# Side-chain replacements in a minibinder for an ACT domain-containing protein

The target is an ACT domain-containing protein from Bacteria candidate phyla.

Target sequence: MSSTKEFRISLPNQPGQLVRVCEALSQRNVNIRTIAGIAGTNRLAMVTDQEDPTKEVLQKLGLSFEEVELLTVRLVDKPGTLAGFARKLADANINIESIYRLGVTADGVEVAFTVSDIDKAKPVLGL

Starting binder sequence: SRAFRRLAARKLKGIKNMPTQDALAVVLDLLSYLPGVDSFVGVEGDRLTITATKGDLFRSQTFDKDADAILEFLAQFS

A model of the two together, with the target as the first chain:
């Protein structure tokens, strides 16, 4: 079961805060699918396999977080395709806020992403 | 590699003056030339955060639209 949300988490500037989150999620049997920090900041982007337990853990830890709908598309895995995808959204005045390249399958590359205006993005992408 | 560096230098030329979403597209294109790399790119204002993993190599850094800085970061994975 996969989350349809990206969690954007502000961690206190204290040692061990990432470990604290990871251990709490582990106690709830929540798998972290991907996690990315911004170097020199306390912000963290995270995708897990269980939305409600993730939210509950973050709330229990008293962390400030935002939930953003994560969209997924499958693209042809060749140079220029991902750039063209990004430009299609930019031409429609839709900003990509985060984007994950999730690896190659027989049918192409799976790409997950968040955008500034999801209601505008879905019709542009035929979703 | 030396070929990747030339490609990246060409594609990153003028990135400082690009709209940030166009700069994102350039970075994503360059990442597609790096085999075996898992990646995340985040956008906040005019800055890009690039996280990349290839085998045991893991790097994450936030960039202004700076051609040289981004080139040197990506070249670690070429």

All structures and binding changes described here are computed, not measured.

(1) There is reason to expect that D29Y makes binding much weaker than in the starting design, our first parent sequence. D29, in the binder's second helix, hydrogen-bonds to the backbone of target G80 and rests against target A83. Tyrosine lies against both residues but makes no hydrogen bond, which suggests that an aromatic ring is a poor exchange for the small polar side chain. The replacement is dropped.

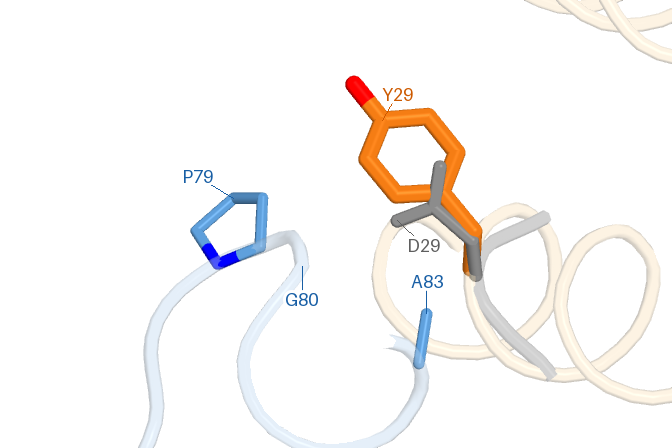
D29Y beside target P79, G80 and A83, with the old side chain in gray, the new one in orange and target residues in blue. Throughout, dashed lines are the polar contacts of just the one model drawn; only those that persist from model to model count as bonds in the text.

(2) On this prediction, S39D would make binding weaker. S39, in the binder's first strand, pairs backbone to backbone with target R101. Aspartate forms a salt bridge with that arginine, but the backbone bond disappears, as does the bond from binder D29 to target G80. The charge pair apparently fails to cover those losses, and the parent sequence stays.

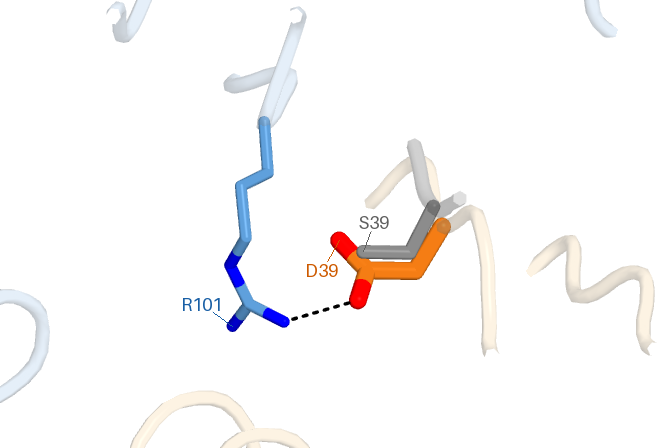
S39D beside target R101.

(3) The Y33F design is predicted to bind about as well as the parent sequence. Either ring, projecting from the second helix, lies against target P79. Phenylalanine is tyrosine without its hydroxyl, so that group probably contributes little here. The binder keeps Y33.

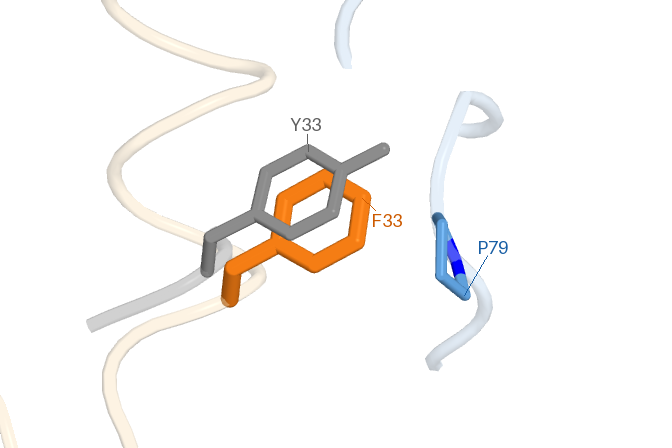
Y33F beside target P79.

(4) The computed effect of D29E on binding, judged against the parent sequence, is a reduction. Glutamate preserves the charge but is one methylene longer. It loses the hydrogen bond to target G80 and only grazes G80 and A83, so fit seems to matter here beyond charge alone. The binder keeps D29.

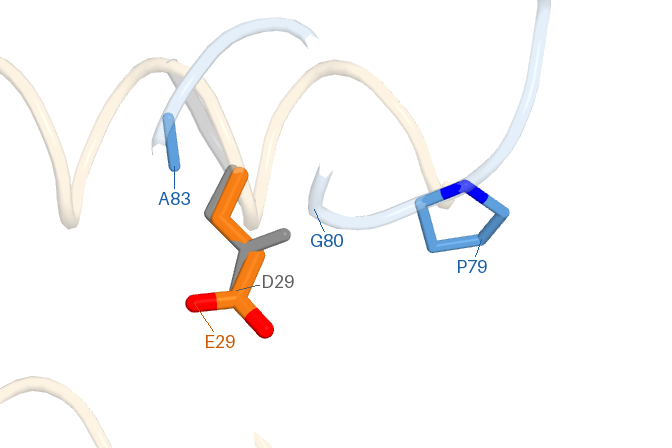
D29E with target P79, G80 and A83.

(5) With A25E introduced, the predicted affinity rises. Alanine in the second helix sits against target A83 and R87, and glutamate keeps both contacts while adding a salt bridge to R87. Binder D22, about a helical turn away, gains a salt bridge to the same arginine. The likely benefit is that two acidic groups now meet a positive charge with no sacrifice of packing. This design becomes the parent sequence.

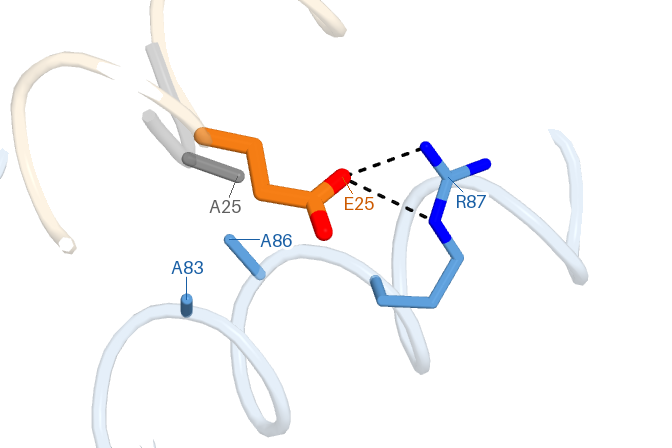
A25E with target A83, A86 and R87.

(6) The modelled effect of Q21V with V37W on binding is strongly negative. In the parent sequence, Q21 of the second helix touches target N95 and hydrogen-bonds to the backbone of target I96, while the backbone of binder loop residue V37 bonds to target R101. The new design cannot be placed reliably on the target, so its contacts are unknown. Valine lacks glutamine's amide and tryptophan adds considerable bulk, so either could be responsible. Both are dropped.

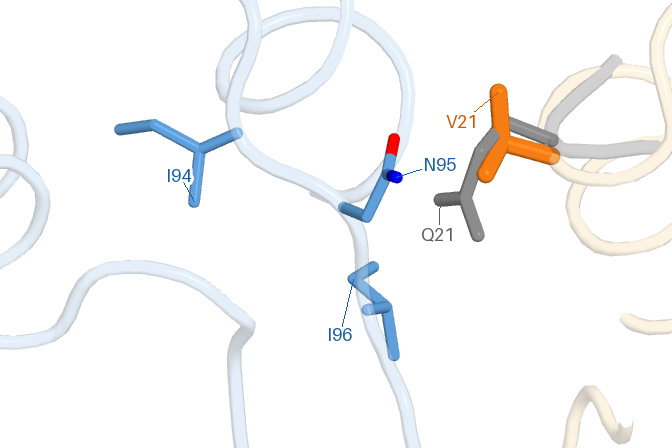
Q21V, laid onto the earlier design's pose, with target I94, N95 and I96.

(7) There is reason to expect that V37P makes binding weaker. The backbone hydrogen bond from this position to target R101 is lost, and proline only brushes target R101, L102 and G103. Neighboring binder G36 picks up a backbone bond to R101, apparently without making up the difference. Proline restricts the backbone and has no amide hydrogen, which may suit this loop poorly. The parent sequence stays.

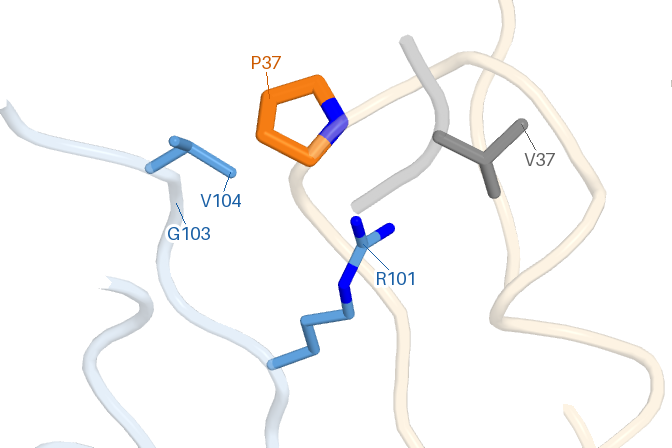
V37P, with the old binder laid onto the new pose, near target R101, G103 and V104.

(8) On this prediction, S39H with V43R would make binding far weaker. Both positions lie in the first strand, where binder S39 and V43 pair with the backbones of target R101 and E97, respectively. No dependable bound arrangement emerges for the new design. Larger side chains may disturb the strand pairing, but the two effects cannot be separated. Neither replacement is kept.

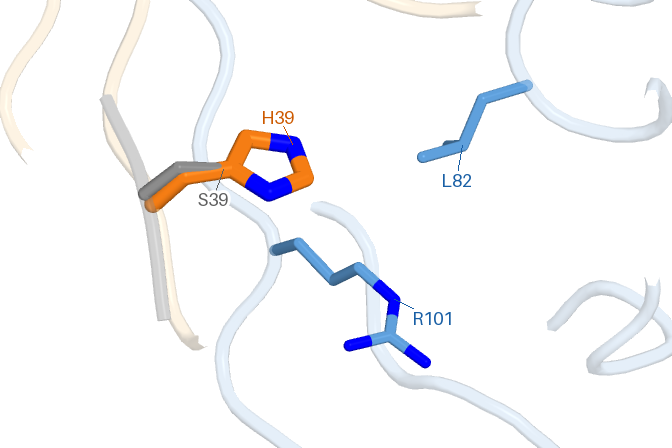
S39H with target L82 and R101.

(9) The D29E design, now built on the parent sequence carrying E25, is again predicted to bind worse. Here binder D29 rests on target A83 without the hydrogen bond to target G80, so losing that bond cannot be the whole explanation for glutamate's poor showing. E29 hardly reaches A83, and binder E25 loses its own contact with that alanine. A short side chain seems to fit this spot better, and D29 stays.

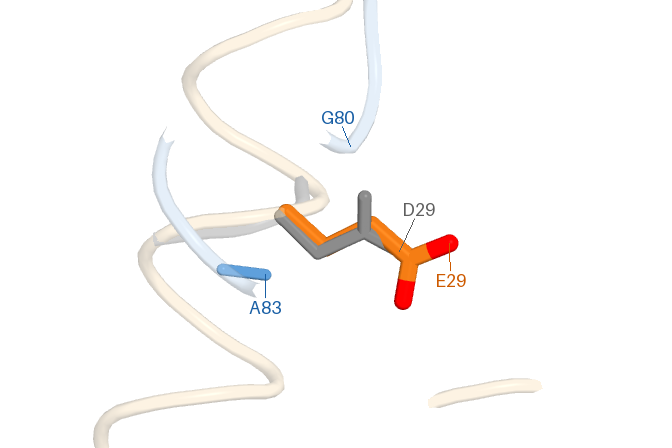
D29E with target G80 and A83.

(10) The computed effect of D29Y with S39D, judged against the parent sequence, is a reduction in binding. Binder D39 keeps serine's backbone bond to target R101 and adds packing and a salt bridge. Binder Y29 touches target G80 as well as A83, and binder S32 gains a hydrogen bond to the G80 backbone. These added contacts do not explain the decline, although design 1 makes the tyrosine the likelier cause. The pair is dropped.

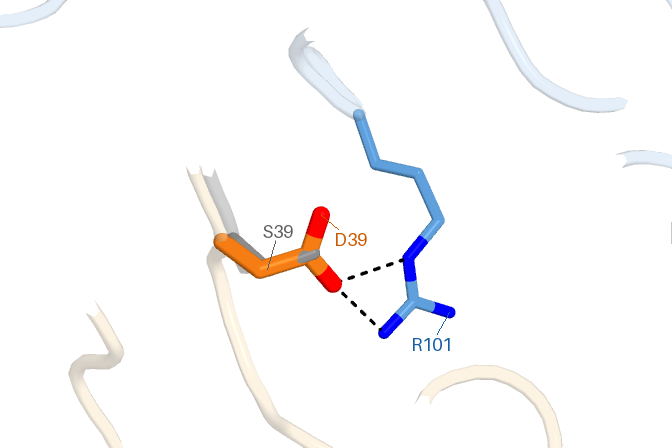
S39D with target R101.

(11) With V37A and F58R introduced, the predicted affinity rises. In the binder's third strand, F58 has no consistent contact with the target, whereas arginine reaches the backbone of target I35 and hydrogen-bonds to it. In the loop, binder A37 pairs with the backbone of target G103 in place of valine's bond to target R101, and binder G36 now bonds to R101. Arginine's long, hydrogen-donating side chain and a less crowded loop could both help, but neither replacement is tested alone. Both enter the parent sequence.

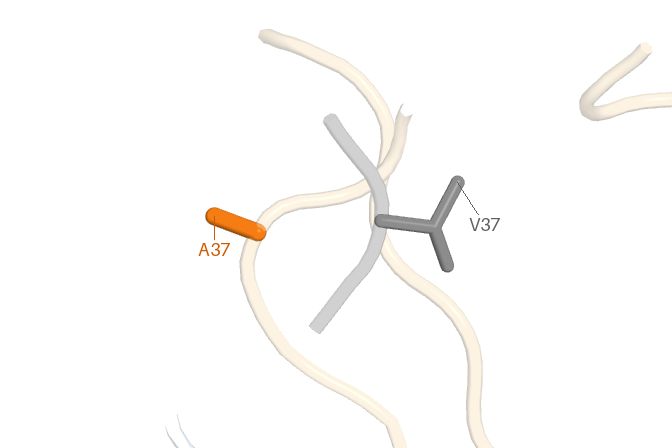
V37A, with the old binder laid onto the new pose.

(12) The modelled effect of Q21L with L28I on binding is strongly negative. In the parent's second helix, Q21 contacts target N95 and bonds to the backbone of target I96, while L28 nestles against target L82 and I99. The new complex is too uncertain for its contacts to be read. As in design 6, the glutamine amide is gone, but isoleucine's branch near the backbone could also spoil the hydrophobic fit. Both replacements are dropped.

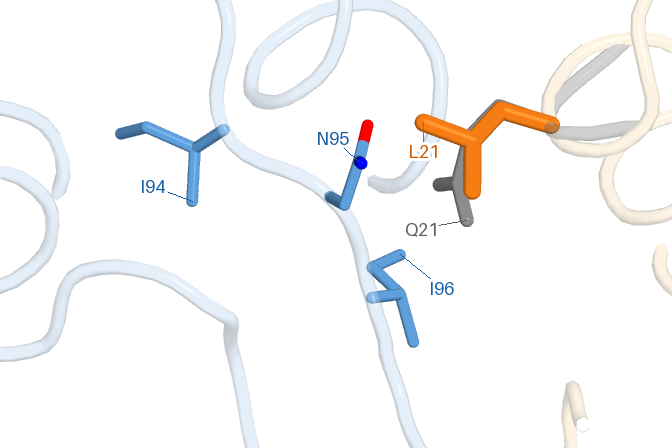
Q21L, laid onto the earlier design's pose, with target I94, N95 and I96.

(13) There is reason to expect that V43I makes binding much weaker. Valine and isoleucine at this first-strand position make the same backbone bond to target E97, so the contacts leave the result unexplained. There may be little room for an extra carbon, a reminder that a conservative replacement can still be costly. The binder keeps V43.

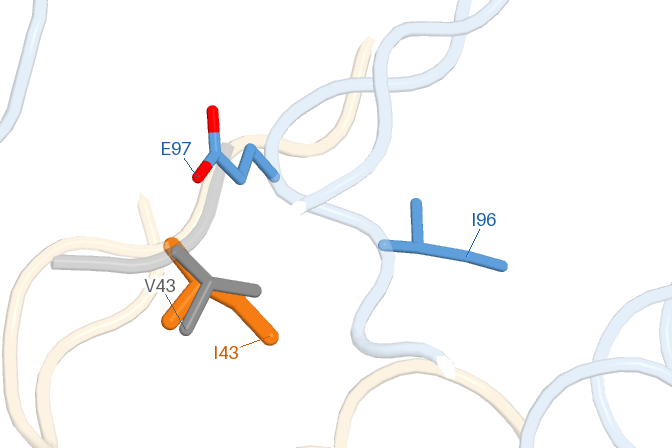
V43I with target I96 and E97.

(14) On this prediction, S32E with S39D would make binding stronger. S32, in the second helix, only skims target P79 and G80. Glutamate settles against target P79, G80 and L82 and hydrogen-bonds to the backbone of G80, T81, L82 and A83. This is the start of a target helix, where exposed amide groups and the helix dipole welcome a carboxylate. Binder D39 again adds packing and a salt bridge to its backbone bond with target R101. Binder L31 and D38 gain backbone bonds to R101, while binder A37 loses its bond to target G103. Since S39D fares poorly in designs 2 and 10, E32 is a plausible source of the gain, but it is never tested alone and the parent has changed. Both enter the parent sequence.

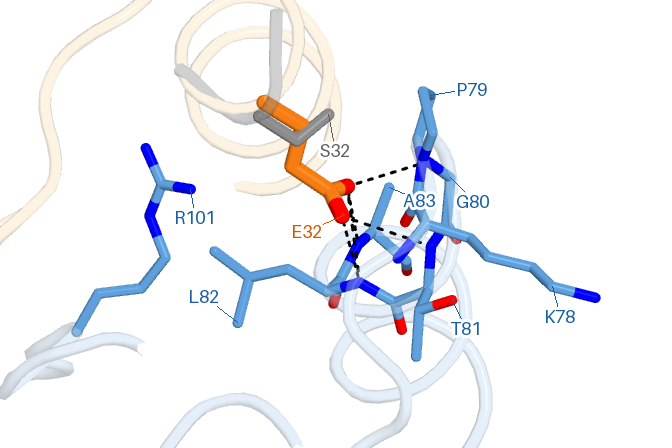
S32E with target K78, P79, G80, T81, L82, A83 and R101.

(15) The design carrying F40H and V41M is predicted to bind worse. In the first strand, F40 spreads across target A36, G37, S98 and Y100, whereas the smaller, more polar histidine meets only A36 and Y100. Binder M41 preserves valine's backbone bond to target I99, but binder D38 loses its pairing with target R101. Reduced coverage by the ring is a reasonable explanation, though methionine may contribute. Neither replacement is kept.

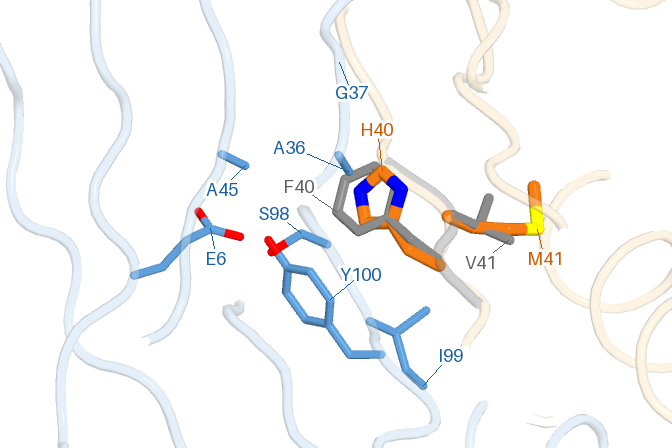
F40H and V41M with target residues including A36, G37, S98, I99 and Y100.

(16) The computed effect of Q21R with L31N, judged against the parent sequence, is a large reduction in binding. In the parent's second helix, Q21 engages target N95 and I96, and the backbone of L31 bonds to target R101. The new design has no trustworthy placement on the target. Arginine may fail to reproduce glutamine's fit, or asparagine, a poor helix former, may unsettle the helix. Both are dropped.

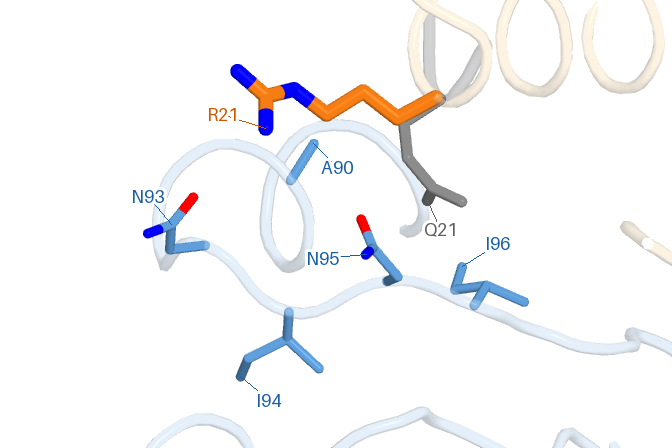
Q21R with target A90, N93, I94, N95 and I96.

The best design overall is design 14, which carries A25E, S32E, V37A, S39D and F58R. It is predicted to bind far better than the starting binder, and its interface is modelled with confidence.

Final binder sequence: SRAFRRLAARKLKGIKNMPTQDALEVVLDLLEYLPGADDFVGVEGDRLTITATKGDLRRSQTFDKDADAILEFLAQFS

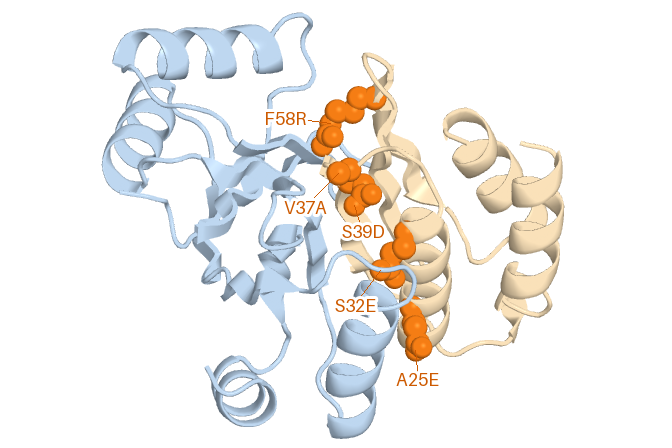
The whole final complex, with the target in pale blue, the binder in pale orange and the side chains that differ from the start as orange spheres.

The predictions favor a binder that holds this target mainly through its second helix and first strand. On the helix, they favor well-placed acids: E32 capping the backbone of target G80 to A83, and D22 and E25 meeting target R87. The short D29 is preferred to glutamate or tyrosine. Binder L24 and L28 supply hydrophobic contact with target I96, L82 and I99, and either tyrosine or phenylalanine serves at position 33.

Along the strand, the favored design pairs the backbones of binder positions 38, 39, 41 and 43 with target R101, I99 and E97. It keeps a broad hydrophobic ring at position 40 and a salt bridge from binder E44 to target R43. Aspartate at binder position 39 is favored only alongside E32, and a small alanine at 37 and an arginine at 58, which reaches target T34 and I35, are supported only as a pair.

The predictions argue against proline at binder position 37 and against enlarging D29 or V43. They also suggest keeping binder Q21 and F40, with less certainty, because every unfavorable replacement at those positions comes with a second change.